# A nanobody against a DUF2442 domain

A tryptophan lies among aromatic and acidic side chains at this site on a DUF2442 domain-containing protein from Bacteroidota. The binder is a 122-residue nanobody, numbered sequentially along its chain. All structures and effects on binding are computed, not measured.

Target sequence: MKNIIPYLKSATALPGYNLLVEFEDGIKGMIDLSAWKGKGVFQYWNDENNFKHFTITSDKKIEWNEDIDMDPDAFYLKLIGKTFEEYAGNKQLLRYSD

Starting nanobody: QVQLQESGGGLVQAGGSLRLSCAASGSTSGILLMGWYRQAPGKEREFVATISLRGRTGYADSVKGRFTISRDNAKNTVYLQMNSLKPEDTAVYYCAVSEGFILRGVEAADYWGQGTQVTVSS

Here is the predicted structure of the unmutated complex.
Amino acid sequence: MKNIIPYLKSATALPGYNLLVEFEDGIKGMIDLSAWKGKGVFQYWNDENNFKHFTITSDKKIEWNEDIDMDPDAFYLKLIGKTFEEYAGNKQLLRYSD
Amino acid sequence: QVQLQESGGGLVQAGGSLRLSCAASGSTSGILLMGWYRQAPGKEREFVATISLRGRTGYADSVKGRFTISRDNAKNTVYLQMNSLKPEDTAVYYCAVSEGFILRGVEAADYWGQGTQVTVSS
């Protein structure tokens, strides 16, 4: 098995449709989700209390409802400024099968 | 720029099966999510299934238990195995990919294929 992106450890909703996320390797930072408010299924976030109430699922994704879920692997890559190919090569992750 | 090419559509009897494929080419290093959407005549395009690099999947309620999404990361190719097909599954099926983090919804896609027709006769 290839060494893969660390799992999401925690997420906290902050004002202005931001998430403060932390990963199991200690990387943490803010993800700005405000651009999505009001678009399609994200009209659910027009009530900001709905944005604040999400779960981290057993497979470690973020879910607000059955229509709104997100993959934290992309958050991690955005925070470190790399594509997956760049991340995998830099970490010698190829010692695990992909 | 990413190009997406769907294949595997066709005409099938209710209860039958089809397997869709979609290969991504071009600037593919940023692709994180791959998925399938569909649009029936006179209806809005709707989410069908998505799969992440790690293999996390999501499905529309209407296809759960009948459709299975998978991907081959080495080939930048996503597949949709469609079993127990119903006439209401009739639609143009679109491959889509995302460089972002949203697992479902038409708003999530950054690039779209041209679509492949699936017709399920009763």

Each mutant is built from, and compared with, the parent sequence, the best design up to that point. Swaps are always in the binder.

## The acidic surface and its neighbors

Swapping Phe101 to Ser, Leu103 to Phe and Arg104 to Trp in CDR3 leaves predicted affinity greatly diminished. Ser101 keeps the backbone hydrogen bond to target Asp71 but no longer reaches target Leu33 or Ala74. Phe103 trades contact with target Asp71 for Lys61, and Trp104 replaces a salt bridge to target Asp69 with a hydrogen bond. Lost nonpolar contact and lost charge may both contribute.

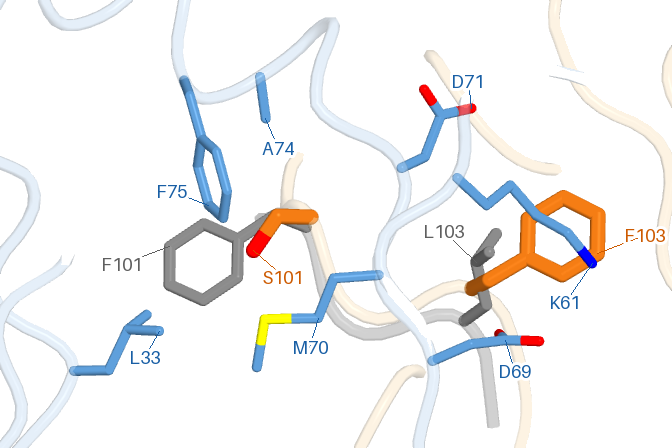
Phe101 to Ser and Leu103 to Phe near target Met70, Asp71 and Phe75, with old side chains gray, new ones orange and target residues blue. These views use one predicted model apiece and draw its polar contacts as dashes; the text goes by what most predictions agree on, which may be fewer bonds.

Modeling suggests that the binder retains its affinity with Arg54 to Lys and Arg56 to Lys in CDR2, plus Leu103 to Phe. Lys54 still pairs with target Asp73, while Lys56 keeps target Asp71 but releases Asp73. Phe103 preserves the backbone bond to target Asp69. Conserved charge and backbone pairing probably explain the tolerance, and the parent sequence stays.

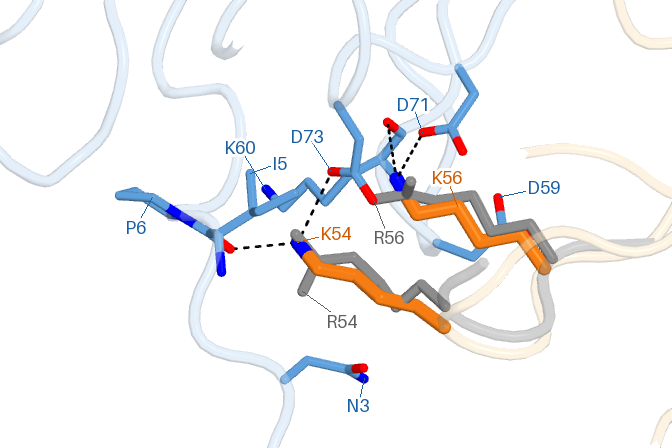
Arg54 to Lys and Arg56 to Lys near target Asp71 and Asp73.

In predicted binding, Ser29 to Gly in CDR1 with Arg104 to Pro is a large step backward. Ser29 only grazes target Thr83 and Glu85, whereas Arg104 engages target Glu66, Asp67 and Asp69. The mutant cannot be placed reliably on the target, so its contacts are unknown. Proline removes a charge and may distort the loop.

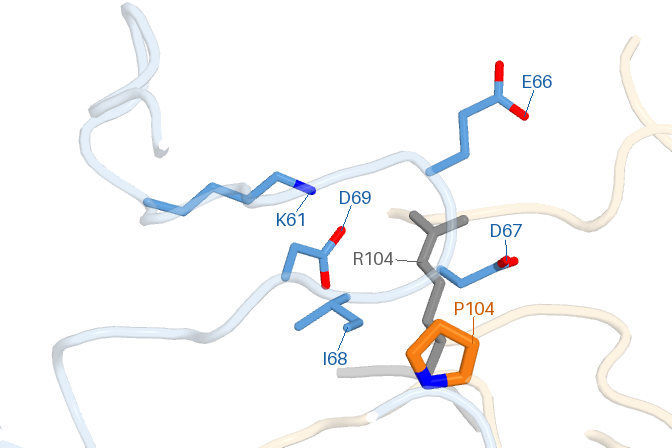
Arg104 to Pro near target Glu66, Asp67 and Asp69.

Introducing Leu33 to Asn, Arg56 to Gly and Arg104 to Leu should make binding much weaker. Asn33 hardly reaches target Asp71, Gly56 gives up the salt bridges to target Asp71 and Asp73, and Leu104 touches only target Asp69. Removing both positive charges plausibly suits this acidic surface poorly.

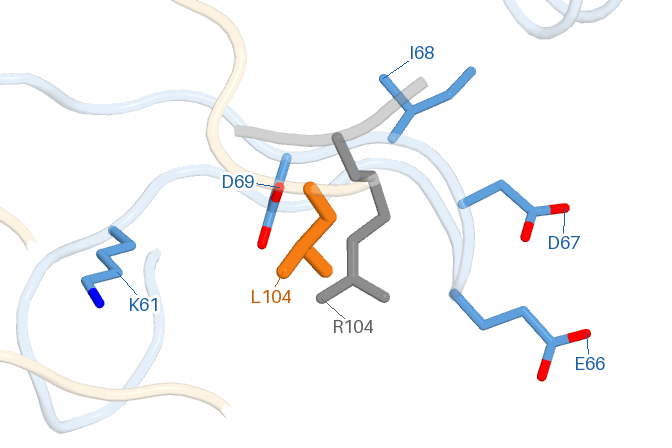
Arg104 to Leu near target Glu66, Asp67 and Asp69.

With Leu32 to Arg and Leu103 to Asn, computed affinity falls sharply. Arg32 gains a salt bridge to target Asp71 but leaves target Leu77, and Asn103 adds a hydrogen bond to target Asp69. The new polar contacts apparently do not make up for the leucines they replace.

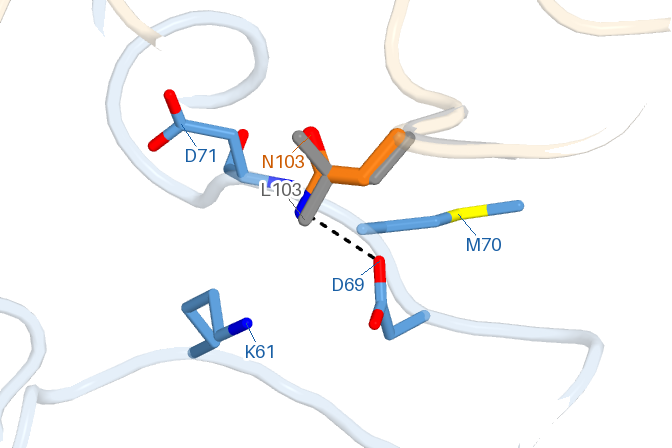
Leu103 to Asn near target Asp69, Met70 and Asp71.

Modeling indicates that, upon swapping Arg104 to Leu and Glu107 to Gln, the binder loses much of its affinity. Position 107 is peripheral before and after. Leu104 again forfeits the salt bridge to target Asp69 and the hydrogen bond to the target's Glu66 backbone, making it the likelier cause.

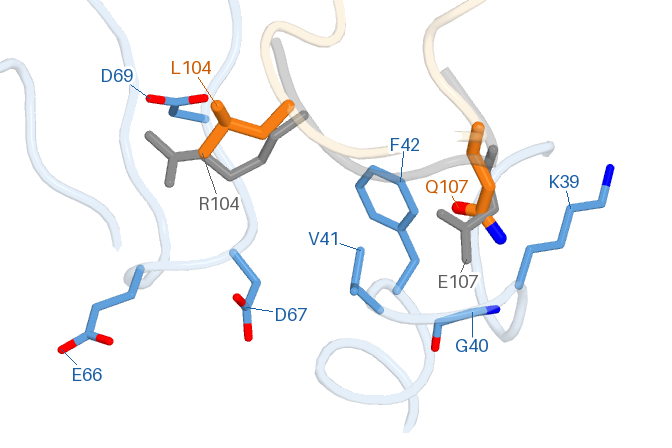
Arg104 to Leu and Glu107 to Gln, with target Val41, Glu66 and Asp69.

The combination of Arg56 to Ser, Leu103 to Tyr and Arg104 to Lys is neither a predicted gain nor a loss. Ser56 exchanges its salt bridges for a hydrogen bond to target Asp59, and Tyr103 keeps leucine's contacts while adding target Lys61. Lys104 retains only the bond to the target's Glu66 backbone. These salt bridges thus seem dispensable here, though positive charge at 104 may still matter. The parent sequence is unchanged.

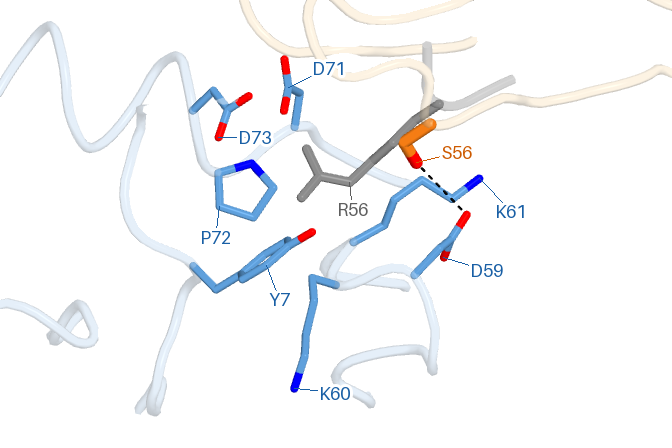
Arg56 to Ser near target Asp59, Lys61, Asp71 and Asp73.

## The nonpolar patch and the target's amino terminus

Swapping Thr57 to Arg, Phe101 to Tyr and Ile102 to Lys should weaken binding. Arg57 forms a salt bridge to target Asp98, and Tyr101 extends its contacts to target Ile31 and Lys78. Lys102 bonds to the target's Asp67 backbone but loses Met70. Placing a charge beside target Trp36 and Phe42 may be costly, although no swap is isolated.

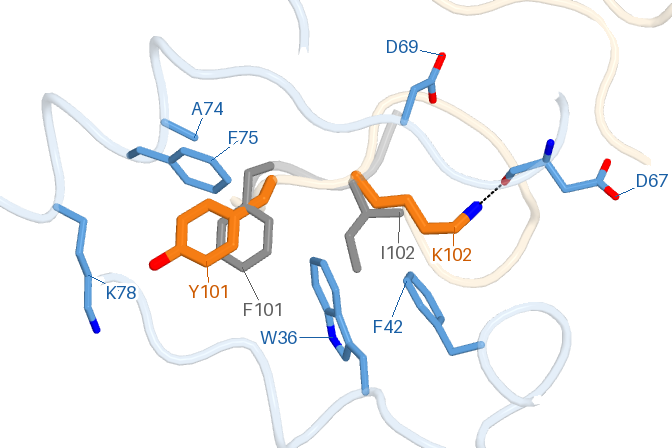
Phe101 to Tyr and Ile102 to Lys near target Trp36, Phe42 and Phe75.

For Leu32 to Thr with Arg54 to Lys, predicted affinity is diminished. Lys54 preserves the links to target Asp73 and the Ile5 backbone, and appeared earlier in a neutral mutant. Suspicion therefore falls on the shorter Thr32, which touches target Ala74 but misses Leu77.

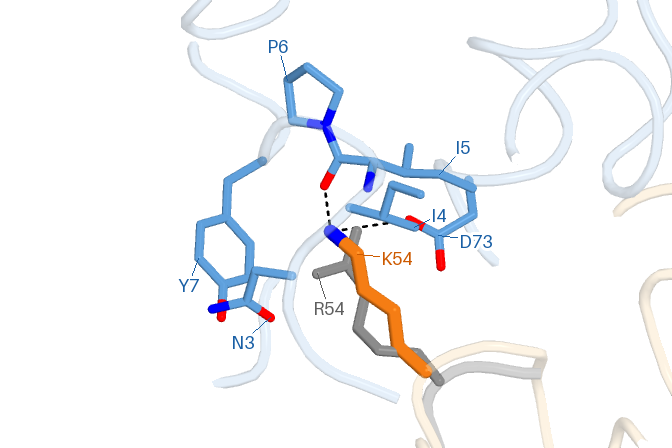
Arg54 to Lys near target Ile5, Tyr7 and Asp73.

Modeling suggests that Phe101 to Leu alone costs the binder a great deal of affinity. Leucine keeps the backbone bond to target Asp71 and rests against Ala74 and Phe75, but loses target Leu33 and Met70. Hydrophobicity alone seems insufficient, and shape probably matters.

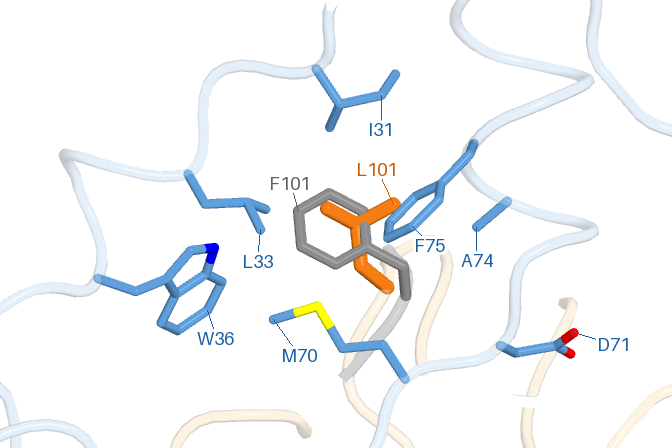
Phe101 to Leu near target Leu33, Met70, Ala74 and Phe75.

In modeled binding, Ile102 to Ser is an improvement over the parent sequence. Serine gives up target Phe42, stays against Trp36 and Met70, and adds a hydrogen bond to the target's Asp69 backbone. A small hydroxyl-bearing side chain appears to suit a spot where nonpolar residues meet accessible backbone. This mutant becomes the parent sequence.

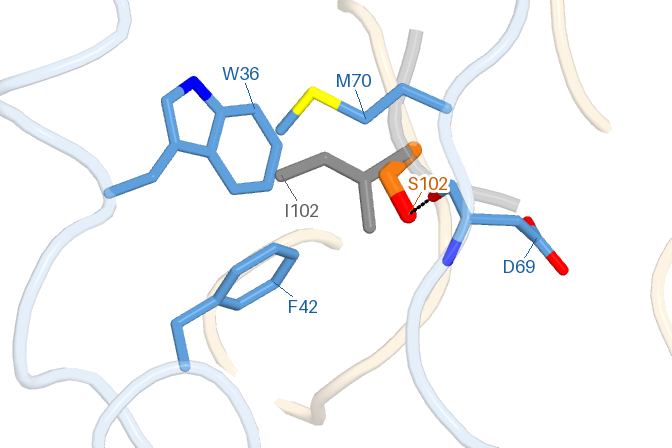
Ile102 to Ser near target Trp36, Phe42, Asp69 and Met70.

Adding Arg54 to Ile, Gly100 to Lys and Ser102 to Asn should make binding far weaker. Ile54 touches target Asp73 but cannot pair with it, and loses the bond to the target's Ile5 backbone. Lys100 meets target Trp36, while Asn102 regains target Phe42 but drops the Asp69 backbone bond. The missing polar links are a plausible cause.

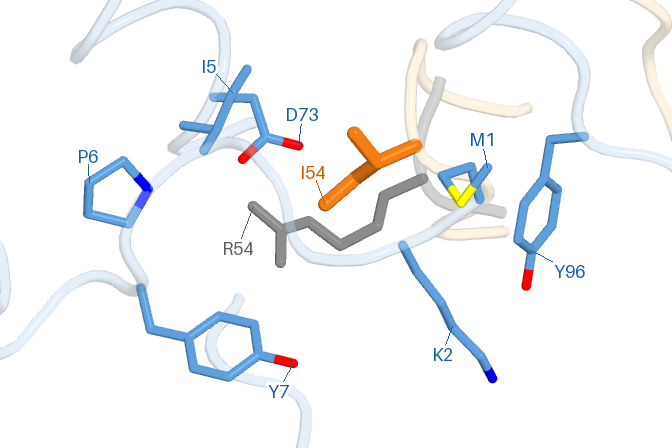
Arg54 to Ile near target Ile5, Tyr7 and Asp73.

Swapping Phe101 to Pro and Gly105 to Ser raises predicted affinity. Proline reaches less far than phenylalanine, yet keeps target Trp36, Met70, Ala74 and Phe75 and the backbone bond to Asp71. Ser105 touches target Phe42, where glycine had no stable contact. Proline may hold the loop in a suitable shape, but the swaps are not separated. Both enter the parent sequence.

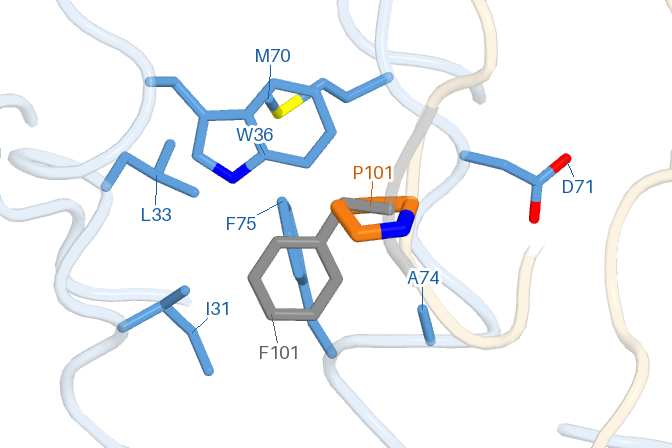
Phe101 to Pro near target Trp36, Met70, Ala74 and Phe75.

## The edges of the site

Modeling suggests that the binder gains affinity with Gly30 to Asn, Leu53 to Ile and Arg54 to Ser. Unlike glycine, Asn30 hydrogen-bonds to target Thr83 and the backbone of Phe84 and Glu85. Ile53 stays against target Phe84, which binder Leu32 now also reaches. Ser54 replaces its salt bridge with hydrogen bonds to target Asn3 and Asp73. The new CDR1 anchor may explain the gain, though it is not tested alone. All three swaps are carried forward.

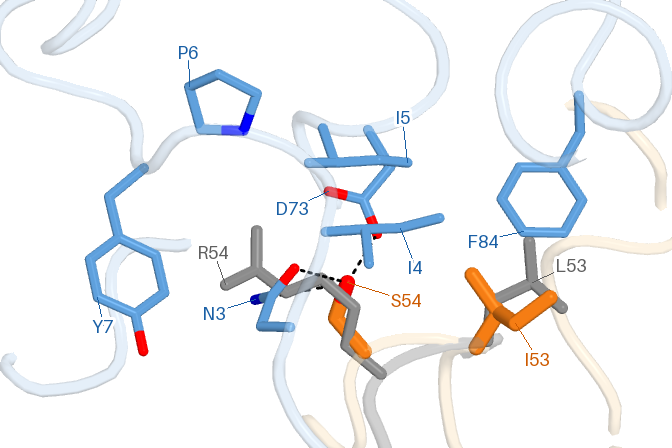
Arg54 to Ser and Leu53 to Ile near target Asn3, Asp73 and Phe84.

For predicted binding, Leu33 to Arg with Ser105 to Trp is a major setback. Arg33 turns a simple contact with target Asp71 into a salt bridge, and Trp105 spreads from target Phe42 to Trp36 and Lys39 through Val41. However, binder Asn30 loses its bonds to the target backbone and binder Leu32 leaves target Phe84. The added bulk may shift the nanobody.

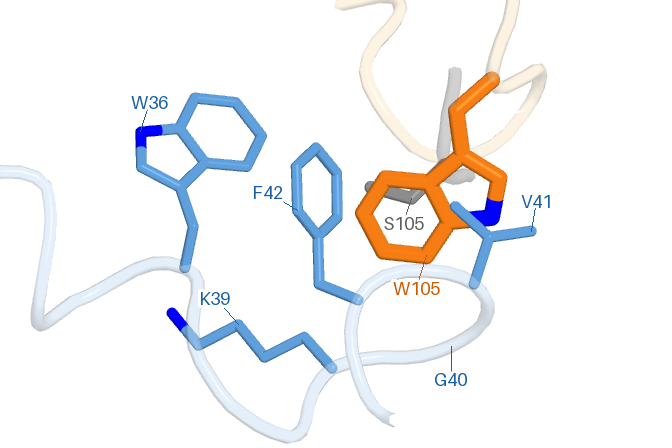
Ser105 to Trp near target Trp36, Val41 and Phe42.

Introducing Ala108 to Gln in CDR3 should weaken binding. Glutamine keeps target Trp36 and adds Phe42, but binder Arg104 and Ser105 lose that same phenylalanine, and binder Glu107 leaves target Lys39. The longer side chain appears to displace its neighbors.

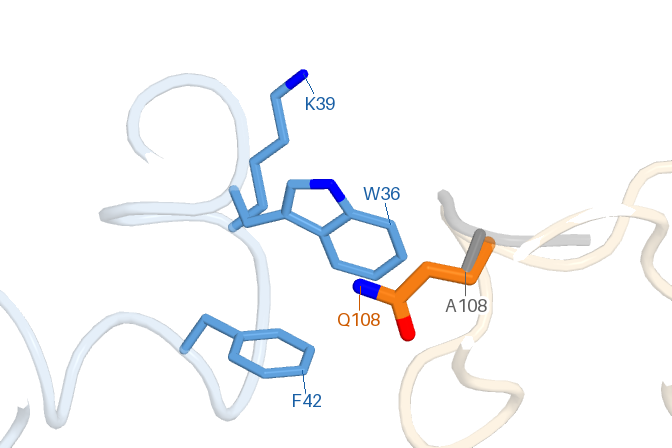
Ala108 to Gln near target Trp36, Lys39 and Phe42.

With Leu33 to His, Ser54 to Arg and Gly58 to Asn, computed affinity declines. His33 hydrogen-bonds to target Asp71, Arg54 restores the salt bridge to target Asp73, and Asn58 bonds to target Lys61. Once again, binder Asn30 loses its backbone partners and binder Leu32 loses target Phe84, which may outweigh these additions.

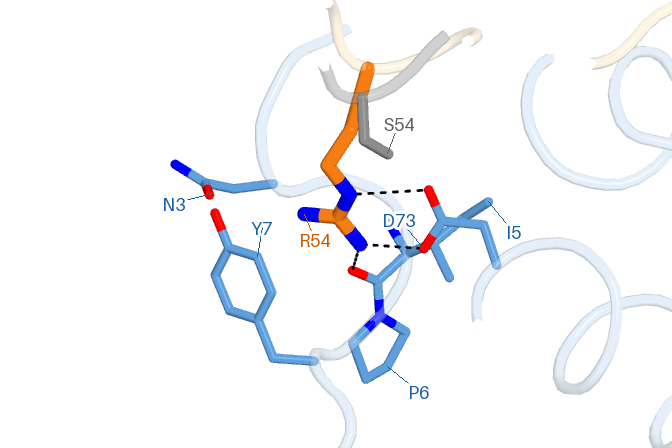
Ser54 to Arg near target Ile5, Tyr7 and Asp73.

## What the predictions favor

The best design carries Gly30 to Asn, Leu53 to Ile, Arg54 to Ser, Phe101 to Pro, Ile102 to Ser and Gly105 to Ser. It is predicted to bind far better than the starting nanobody, with a confidently modeled interface.

Final nanobody: QVQLQESGGGLVQAGGSLRLSCAASGSTSNILLMGWYRQAPGKEREFVATISISGRTGYADSVKGRFTISRDNAKNTVYLQMNSLKPEDTAVYYCAVSEGPSLRSVEAADYWGQGTQVTVSS

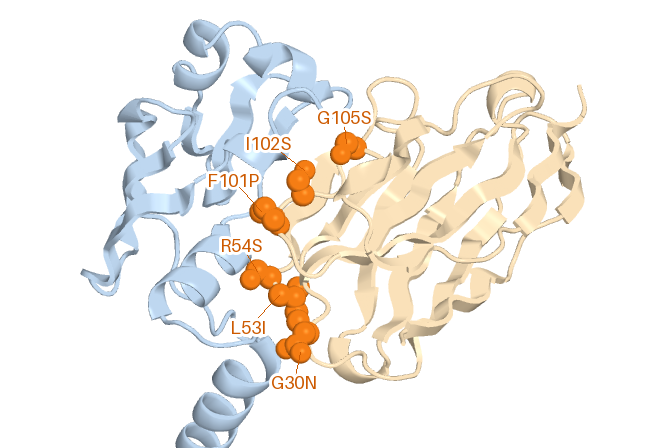
The final complex, with the target pale blue, the binder pale orange and side chains that differ from the start as orange spheres.

In CDR3, the predictions favor a ring at 101, proline in the best design, against target Trp36, Met70, Ala74 and Phe75, with a backbone bond to Asp71. Binder 102 suits serine, which reaches the target's Asp69 backbone. Position 103 tolerates leucine or an aromatic residue, and 104 appears to need a positive charge near target Glu66, Asp67 and Asp69. Small residues are favored at 105 and 108.

In CDR1 and CDR2, the favored arrangement has Asn30 bonded to target residues 83 to 85, Leu32 and Ile53 against target Phe84, and Leu33 beside target Asp71. Binder 54 suits a hydrogen-bond donor facing target Asp73. Arg56 pairs with target Asp71 and Asp73, although lysine and serine appear in neutral mutants.

The predictions argue against leucine at 101 and glutamine at 108. Less directly, since they come with other swaps, uncharged residues at 104 and polar replacements for binder Leu32 or Leu33 look best avoided, as does any added contact that unseats existing ones.